Designing a minibinder for a Vibrio ASCH domain-containing protein

The target is an ASCH domain-containing protein from Vibrio.

Target sequence: MNTTLQTPKLHNVKIKPEYLNAVVDGKKNFEIRKNDRGYRVGDRVRMSDGDRFVIVRIKYITDYAQTDNHIVFSFDWIQGGIEQIRKQDEAPKMGADSSMKAFVLCQDCLKVMHYTHERHNEDEFCTCGGQLCGCDDCQSEAAKRVVSGAKVFV

Starting binder sequence: QRRLSSEDREFVILLVEQLNRLLQEGDYSVLSPEEIEWMNRLYEQMPEEMREFLEERGIPERFGFRRRR

Folding the sequences together gives this model.
Amino acid sequence: MNTTLQTPKLHNVKIKPEYLNAVVDGKKNFEIRKNDRGYRVGDRVRMSDGDRFVIVRIKYITDYAQTDNHIVFSFDWIQGGIEQIRKQDEAPKMGADSSMKAFVLCQDCLKVMHYTHERHNEDEFCTCGGQLCGCDDCQSEAAKRVVSGAKVFV
Amino acid sequence: QRRLSSEDREFVILLVEQLNRLLQEGDYSVLSPEEIEWMNRLYEQMPEEMREFLEERGIPERFGFRRRR
């Protein structure tokens, strides 16, 4: 009997851009992978096509109807963004939870901008005049738009 | 081949509904060859009552690998 609590693992995998598009668009929420990494419910998977990434959390795993050494897992969206080539200016230990914010989303025209406290606190508005929101739901929507090709305005 | 647990049944139903939506939209390019082969194996291996349940909901007898009449 193993009573040791295990920390969820983060698995880094590659994915073709067209398959990543389906994940981002919400068209499918599952992946088939070789069972060579010890995937478990609650683990996170970072899927990258080299330009974009998404991070999802595994909800369910089965090997039903799989070929040998393969599993299928379903997942929920956590976050996404653009692969960064160089990160010398970012703090490497910025918040490890979802409190770190990358974007704001215009509530009227859906433009995505980089997060600032001024934008989130309604001290700055979108060029269209709409309110900018950086709540968790808007972070998720903004990230999905960015991964789908939306421009991030400064 | 393992028996289909109740959790696997619920997962398969939700997945098949999701895949059927993709097929209705003609969006086949977003499925990998492995996913397509898995769908065929699902249909071949699932219990008959489950296939009947899915057919009653308008989901095709087979996904993408069987000639349609």

All structures and outcomes here come from computational prediction, and no binding was measured.

1. Q: Is predicted binding lost with the binder replacements F11L, L22V, R41M and Q45E? A: Yes, it declines. In the binder's first helix, F11 lies against target Y60, T62, V72 and S74; leucine gives up V72 and S74 and touches Y64 instead. V22 falls short of target K27, and in the second helix M41 and E45 lose hydrogen bonds to target A65 and Y64. Any of these losses could contribute. The starting design remains the running best.

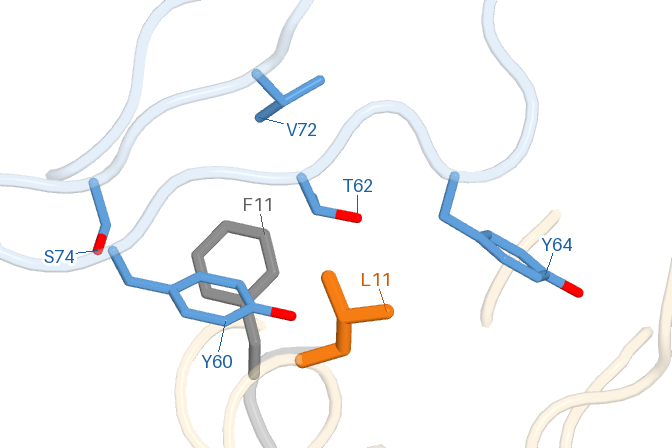
F11L beside target Y60, T62, Y64, V72 and S74, with the old side chain gray, the new one orange and the target's residues blue. Only one of the repeated predictions is pictured each time, with dashes for its possible hydrogen bonds; the text follows the consensus of the predictions, so the two can differ.

2. Q: Do L4I and E35D do anything to predicted binding at all? A: Yes, they strengthen it. In the binder's opening loop, isoleucine meets target Y64 as leucine did. In the second helix, D35 keeps the salt bridge to target K28, but no longer sits close to the negative target E31. Shortening the acid may relieve repulsion while preserving attraction, though I4 could also help. This mutant becomes the running best.

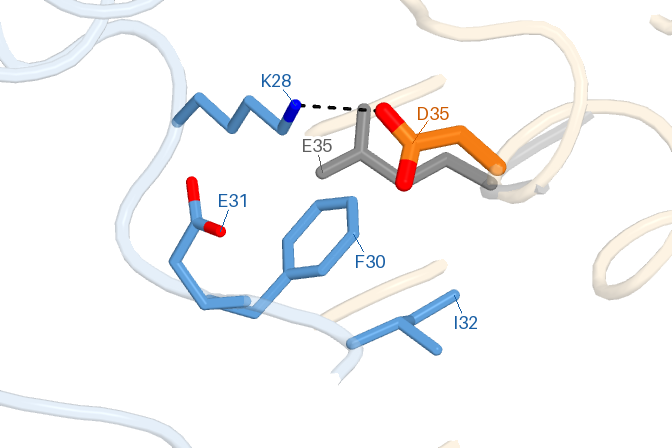
E35D with target K28, F30, E31 and I32.

3. Q: Would the binder be expected to bind better or worse after D8E and F11L? A: Much worse. D8, in the first helix, hydrogen-bonds to target Y60 and T62, whereas E8 finds no lasting partner in this mutant. L11 again misses target V72 and S74. These neighbouring replacements seem to loosen the same patch, and their effects cannot be separated here. Neither is kept.

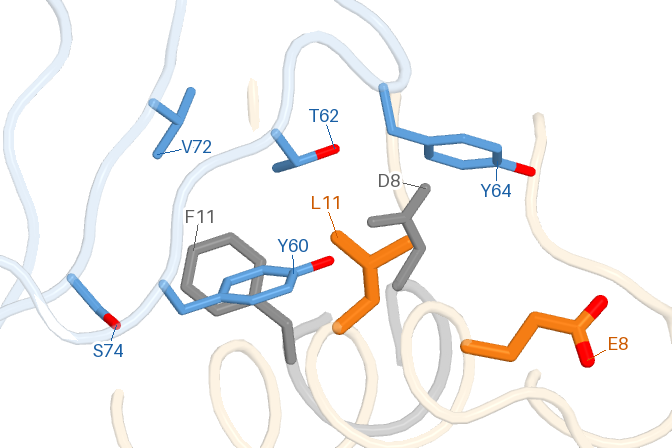
F11L and D8E with target Y60, T62, Y64, V72 and S74.

4. Q: Is modelled binding lost with E7R and W38F? A: No, it's preserved. Position 7 in the first helix rests against target Y60 with either charge. In the second helix, F38 gives up tryptophan's contact with target F30 and its hydrogen bond to the Y64 backbone, but still covers I32, A65, Q66 and V72. The smaller ring appears sufficient. With no clear gain, the running best stays.

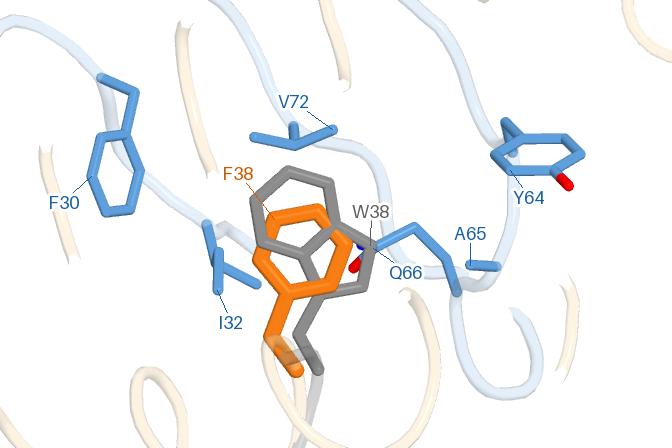
W38F with target F30, I32, Y64, A65, Q66 and V72.

5. Q: Do I4V, L22F, E25K and D35G have any effect on computed binding? A: Yes, they weaken it greatly, and the model cannot place the binder reliably. Glycine removes the acid that paired with target K28 and tends to destabilize helices. The other replacements alter residues beside target Y64 and K27. D35G is a plausible cause, but there are no trustworthy new contacts to check. The mutant is dropped.

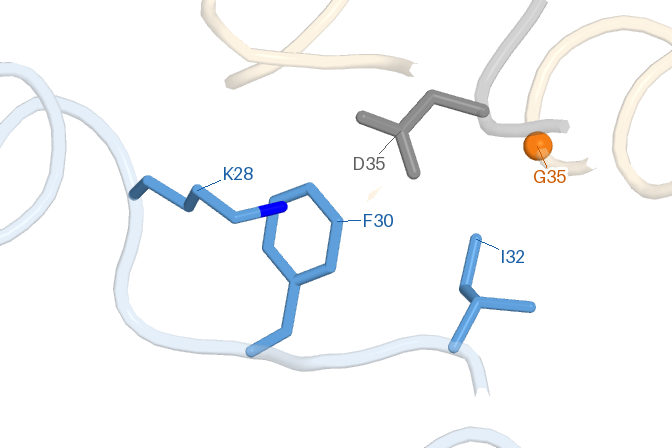
D35G with target K28, F30 and I32.

6. Q: Is predicted binding better or worse after I4V and R21N? A: Worse. V4 still touches target Y64, with less nonpolar surface to offer. R21, in the first helix, only grazed target G26, and asparagine makes no regular contact. Target K27 switches its salt bridge from binder D27 to binder E25. These small shifts do not clearly explain the decline. The running best is unchanged.

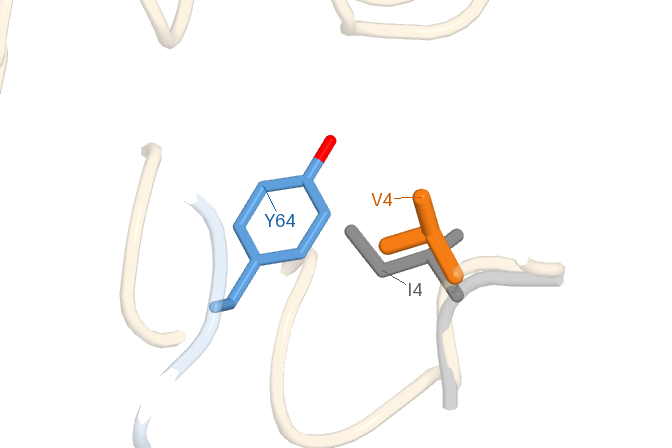
I4V beside target Y64.

7. Q: Is binding predicted to be lost with R2T and F11L? A: Yes, it falls steeply. Threonine in the opening loop cannot replace arginine's salt bridge to target D63. L11 retains only target T62, and binder D8 loses its hydrogen bonds to target Y60. Every mutant with F11L has fared worse, suggesting that this surface needs the broad aromatic ring, although the replacement never appears alone. R2 and F11 stay.

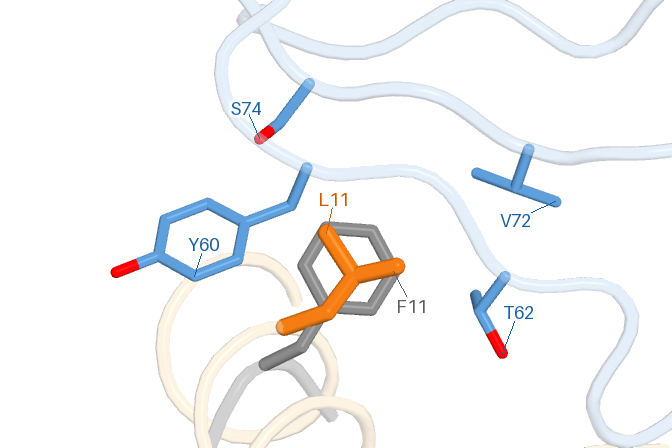
F11L with target Y60, T62, V72 and S74.

8. Q: Do E7R, D8Y and L15M do anything to modelled binding? A: Yes, they weaken it severely, leaving the binder's placement uncertain. E7R was tolerated in mutant 4, so suspicion falls on its companions in the first helix. Tyrosine puts a bulky ring where a small acid hydrogen-bonded to target Y60 and T62, while the more flexible methionine replaces a leucine against target F30. None is carried forward.

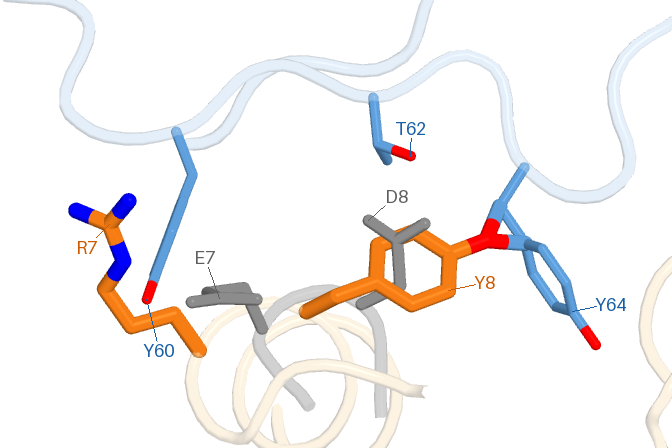
D8Y and E7R with target Y60, T62 and Y64.

9. Q: Should the binder bind better or worse, by prediction, after D8E and W38F? A: Neither, it should be similar. With F11 present, E8 hydrogen-bonds to target Y60 and T62, though it approaches the like-charged target D63. F38 sits as it did in mutant 4. Glutamate is thus tolerated at position 8, which points toward F11L as the main trouble in mutant 3. The running best stands.

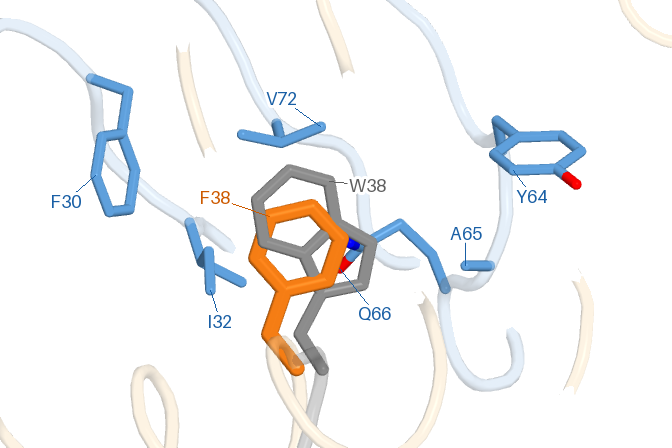
W38F with target F30, I32, Y64, A65, Q66 and V72.

10. Q: Is computed binding lost with I4W, Q18S and L22Y? A: Yes, it declines. Q18, in the first helix, hydrogen-bonds to target N29, including its backbone; the shorter serine bonds to the backbone of target K27 instead. W4 and Y22 keep their predecessors' partners, target Y64 and K27, and gain no others. Losing N29 may be the cost, though the larger rings could also fit poorly. The mutant is set aside.

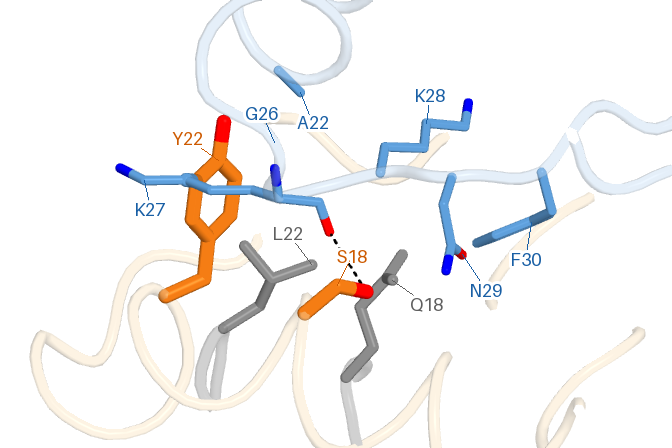
Q18S and L22Y with target A22, G26, K27, K28, N29 and F30.

11. Q: Do E25R, S32T, W38F and L42F do anything to predicted binding? A: Yes, they strengthen it. R25 has no regular target partner, and T32, in the loop between the first two helices, keeps serine's contact with target Y19. F38 touches target I32 and A65, while F42 offers a ring to target Y64. Binder L15, Q18 and L22 gain contacts with target V72, F30 and K28 respectively, though binder Q45 loses its hold. The first helix may settle more closely, but no single replacement can be credited. This mutant is the new running best.

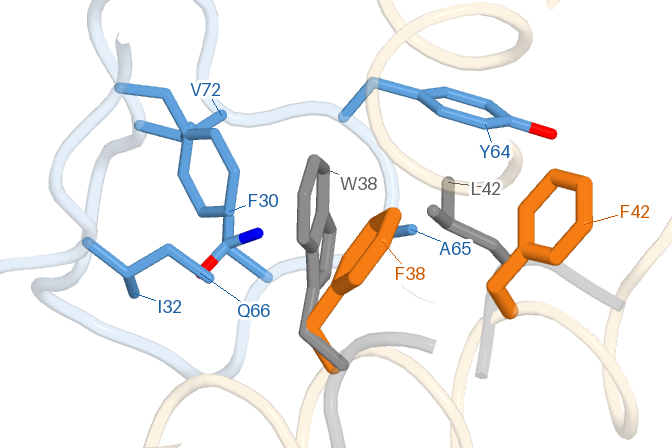
W38F and L42F with target F30, I32, Y64, A65, Q66 and V72.

12. Q: Would modelled binding be better or worse after Q18L and E34V? A: Far worse, with no dependable bound arrangement. Leucine lacks the amide through which Q18 bonds to target N29, so that polar site probably goes unsatisfied. Valine replaces a glutamate lying against target I32, and its branched shape may suit the second helix poorly. Both are discarded.

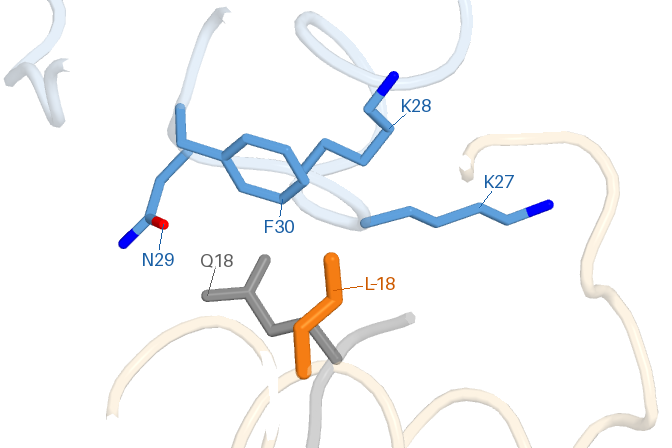
Q18L, laid onto the earlier design's pose, with target K27, K28, N29 and F30.

13. Q: Is predicted binding lost with E7W, D27H and V30L? A: Yes, it drops sharply. In the binder's connecting loop, D27 forms a salt bridge with target K27, which histidine only brushes. L30 keeps target A22 and reaches target E18, but loses the backbone hydrogen bond to target K28. W7 stays against target Y60. Weaker polar anchoring of the loop is a likely explanation. The running best holds.

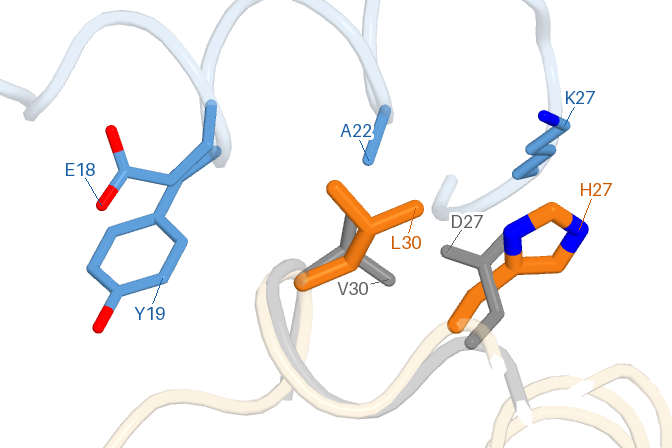
V30L and D27H with target E18, Y19, A22 and K27.

14. Q: Do I4L, D35E, F38W and F42L change computed binding at all? A: Yes, they weaken it greatly. All restore starting residues. L4 and L42 still meet target Y64, W38 recovers its wide footprint, and E35 returns to the vicinity of target E31. Meanwhile binder V12 loses target Y64 and binder L15 loses target V72. Extra contacts from larger side chains may come at the expense of charge balance and the first helix's fit. The reversions are not kept.

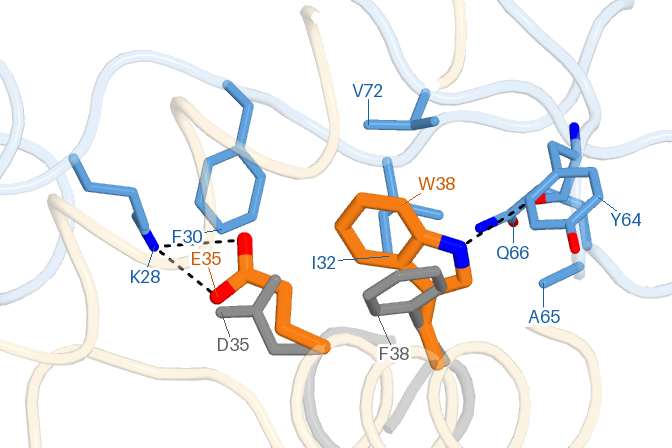
F38W and D35E with target K28, F30, I32, Y64, A65, Q66 and V72.

15. Q: Is the binder expected to bind better or worse after Q18M, R25K, L31H and T32R? A: Much worse, and its position on the target becomes unreliable. Methionine cannot reproduce glutamine's hydrogen bonds to target N29. H31 and R32 put larger polar groups in the loop beside target Y19, while K25 conserves the charge. Every mutant lacking Q18 has declined, which suggests its amide matters, though other replacements were always present. The running best remains.

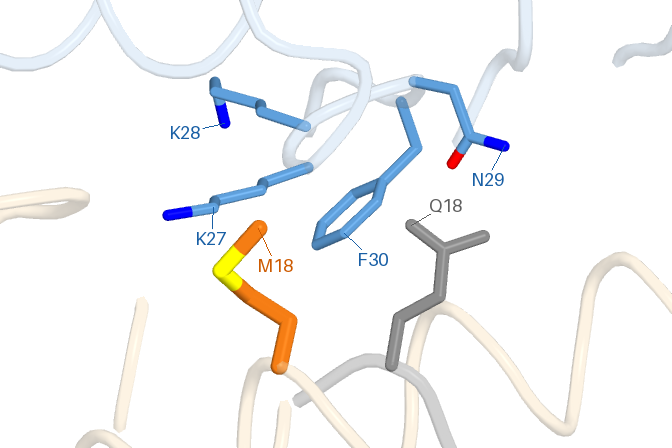
Q18M with target K27, K28, N29 and F30.

16. Q: Is modelled binding lost with D8E, V30A and E34L? A: No, it's gained. E8 hydrogen-bonds to target Y60 and T62 and lies against both, despite nearby target D63. A30 gives up target A22 but keeps the backbone bond to target K28. L34 adds target H70 to the existing I32 contact, and its nonpolar side chain plausibly suits that spot better than an acid. The credit cannot be divided, and all three enter the running best.

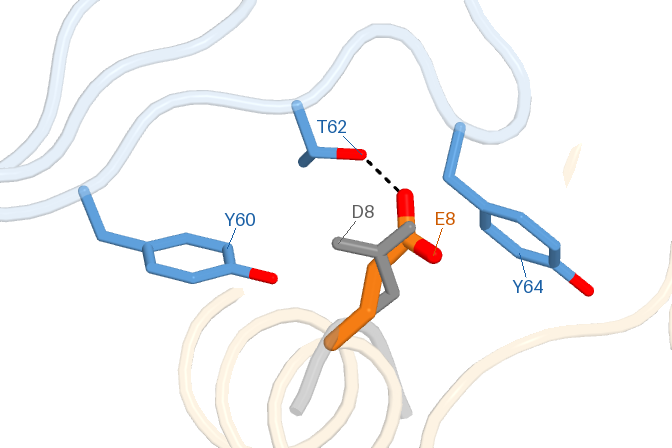
D8E with target Y60, T62 and Y64.

17. Q: Do L22V, L31V, L34K and E37Y do anything to predicted binding? A: Yes, they weaken it severely, and no reliable complex emerges. Valine shortens the residues beside target K27 and K28 (position 22) and target Y19 (position 31). K34 brings a charge to target I32 and H70, and Y37 removes the second-helix acid that hydrogen-bonded to target T67. Any of these could be responsible, and none is retained.

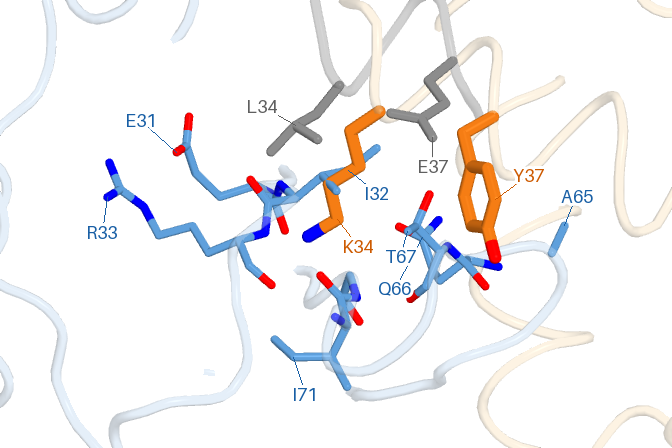
L34K and E37Y, laid onto the earlier design's pose, with target E31, I32, R33, A65, Q66, T67, I71 and V72.

18. Q: Would computed binding be better or worse after E8V, A30T and R41Q? A: Far worse, with the binding mode left in doubt. Valine's side chain cannot hydrogen-bond to target Y60 or T62. T30 adds a polar branch to the connecting loop, and Q41 may be too short for arginine's bond to the target A65 backbone. Lost hydrogen bonds are a reasonable but unconfirmed explanation. The running best is unchanged.

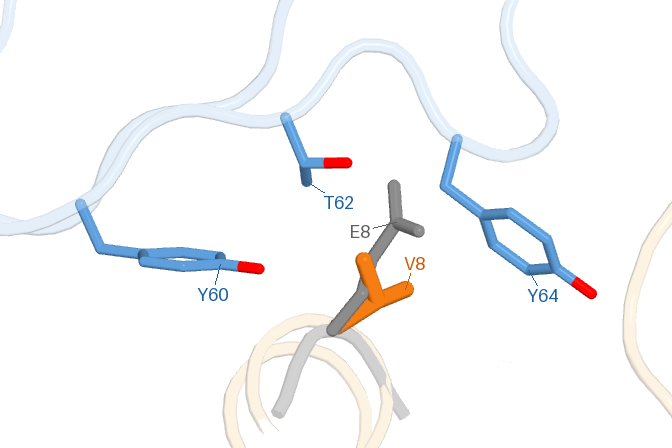
E8V with target Y60, T62 and Y64.

The best design overall is mutant 16, which carries L4I, D8E, E25R, V30A, S32T, E34L, E35D, W38F and L42F. It is predicted to bind far better than the starting design, and its interface is modelled with confidence.

Final binder sequence: QRRISSEEREFVILLVEQLNRLLQRGDYSALTPLDIEFMNRFYEQMPEEMREFLEERGIPERFGFRRRR

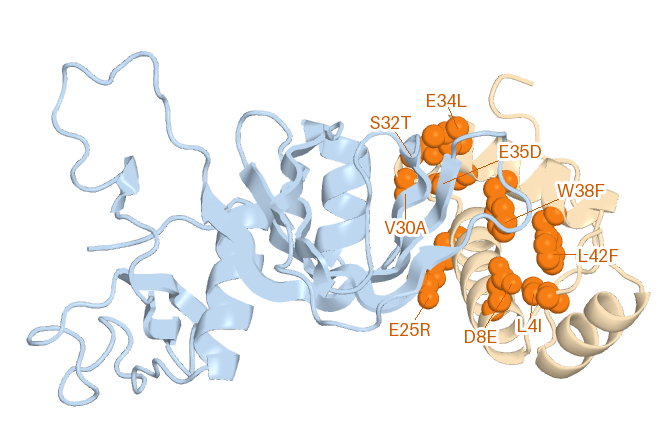
The whole final complex, with the target pale blue, the binder pale orange and the side chains that differ from the start as orange spheres.

What does this target want from a binder? Along the first helix, the predictions favor an aromatic ring at position 11 across target Y60, T62, V72 and S74, an acid at 8 for target Y60 and T62, and glutamine at 18 for target N29. Leucines at 15 and 19 cover target F30, and leucine at 22 meets target K27 and K28.

On the second helix, they favor leucine at 34 against target I32 and H70, the short acid aspartate at 35 for target K28, and phenylalanine at 38 against target I32 and A65. Binder F42 and I4 meet target Y64. Around this core, the favored design keeps binder R2 paired with target D63, binder D27 with target K27, binder E37 with target T67 and binder R41 with target A65.

The predictions disfavor shrinking binder F11, replacing Q18, removing the acids at 8, 27 or 35, and lengthening 35 toward target E31. Extra bulk at 4, 22 or 30 also appears only in poorer mutants. Because every mutant combines replacements, these preferences are inferences from groups of changes.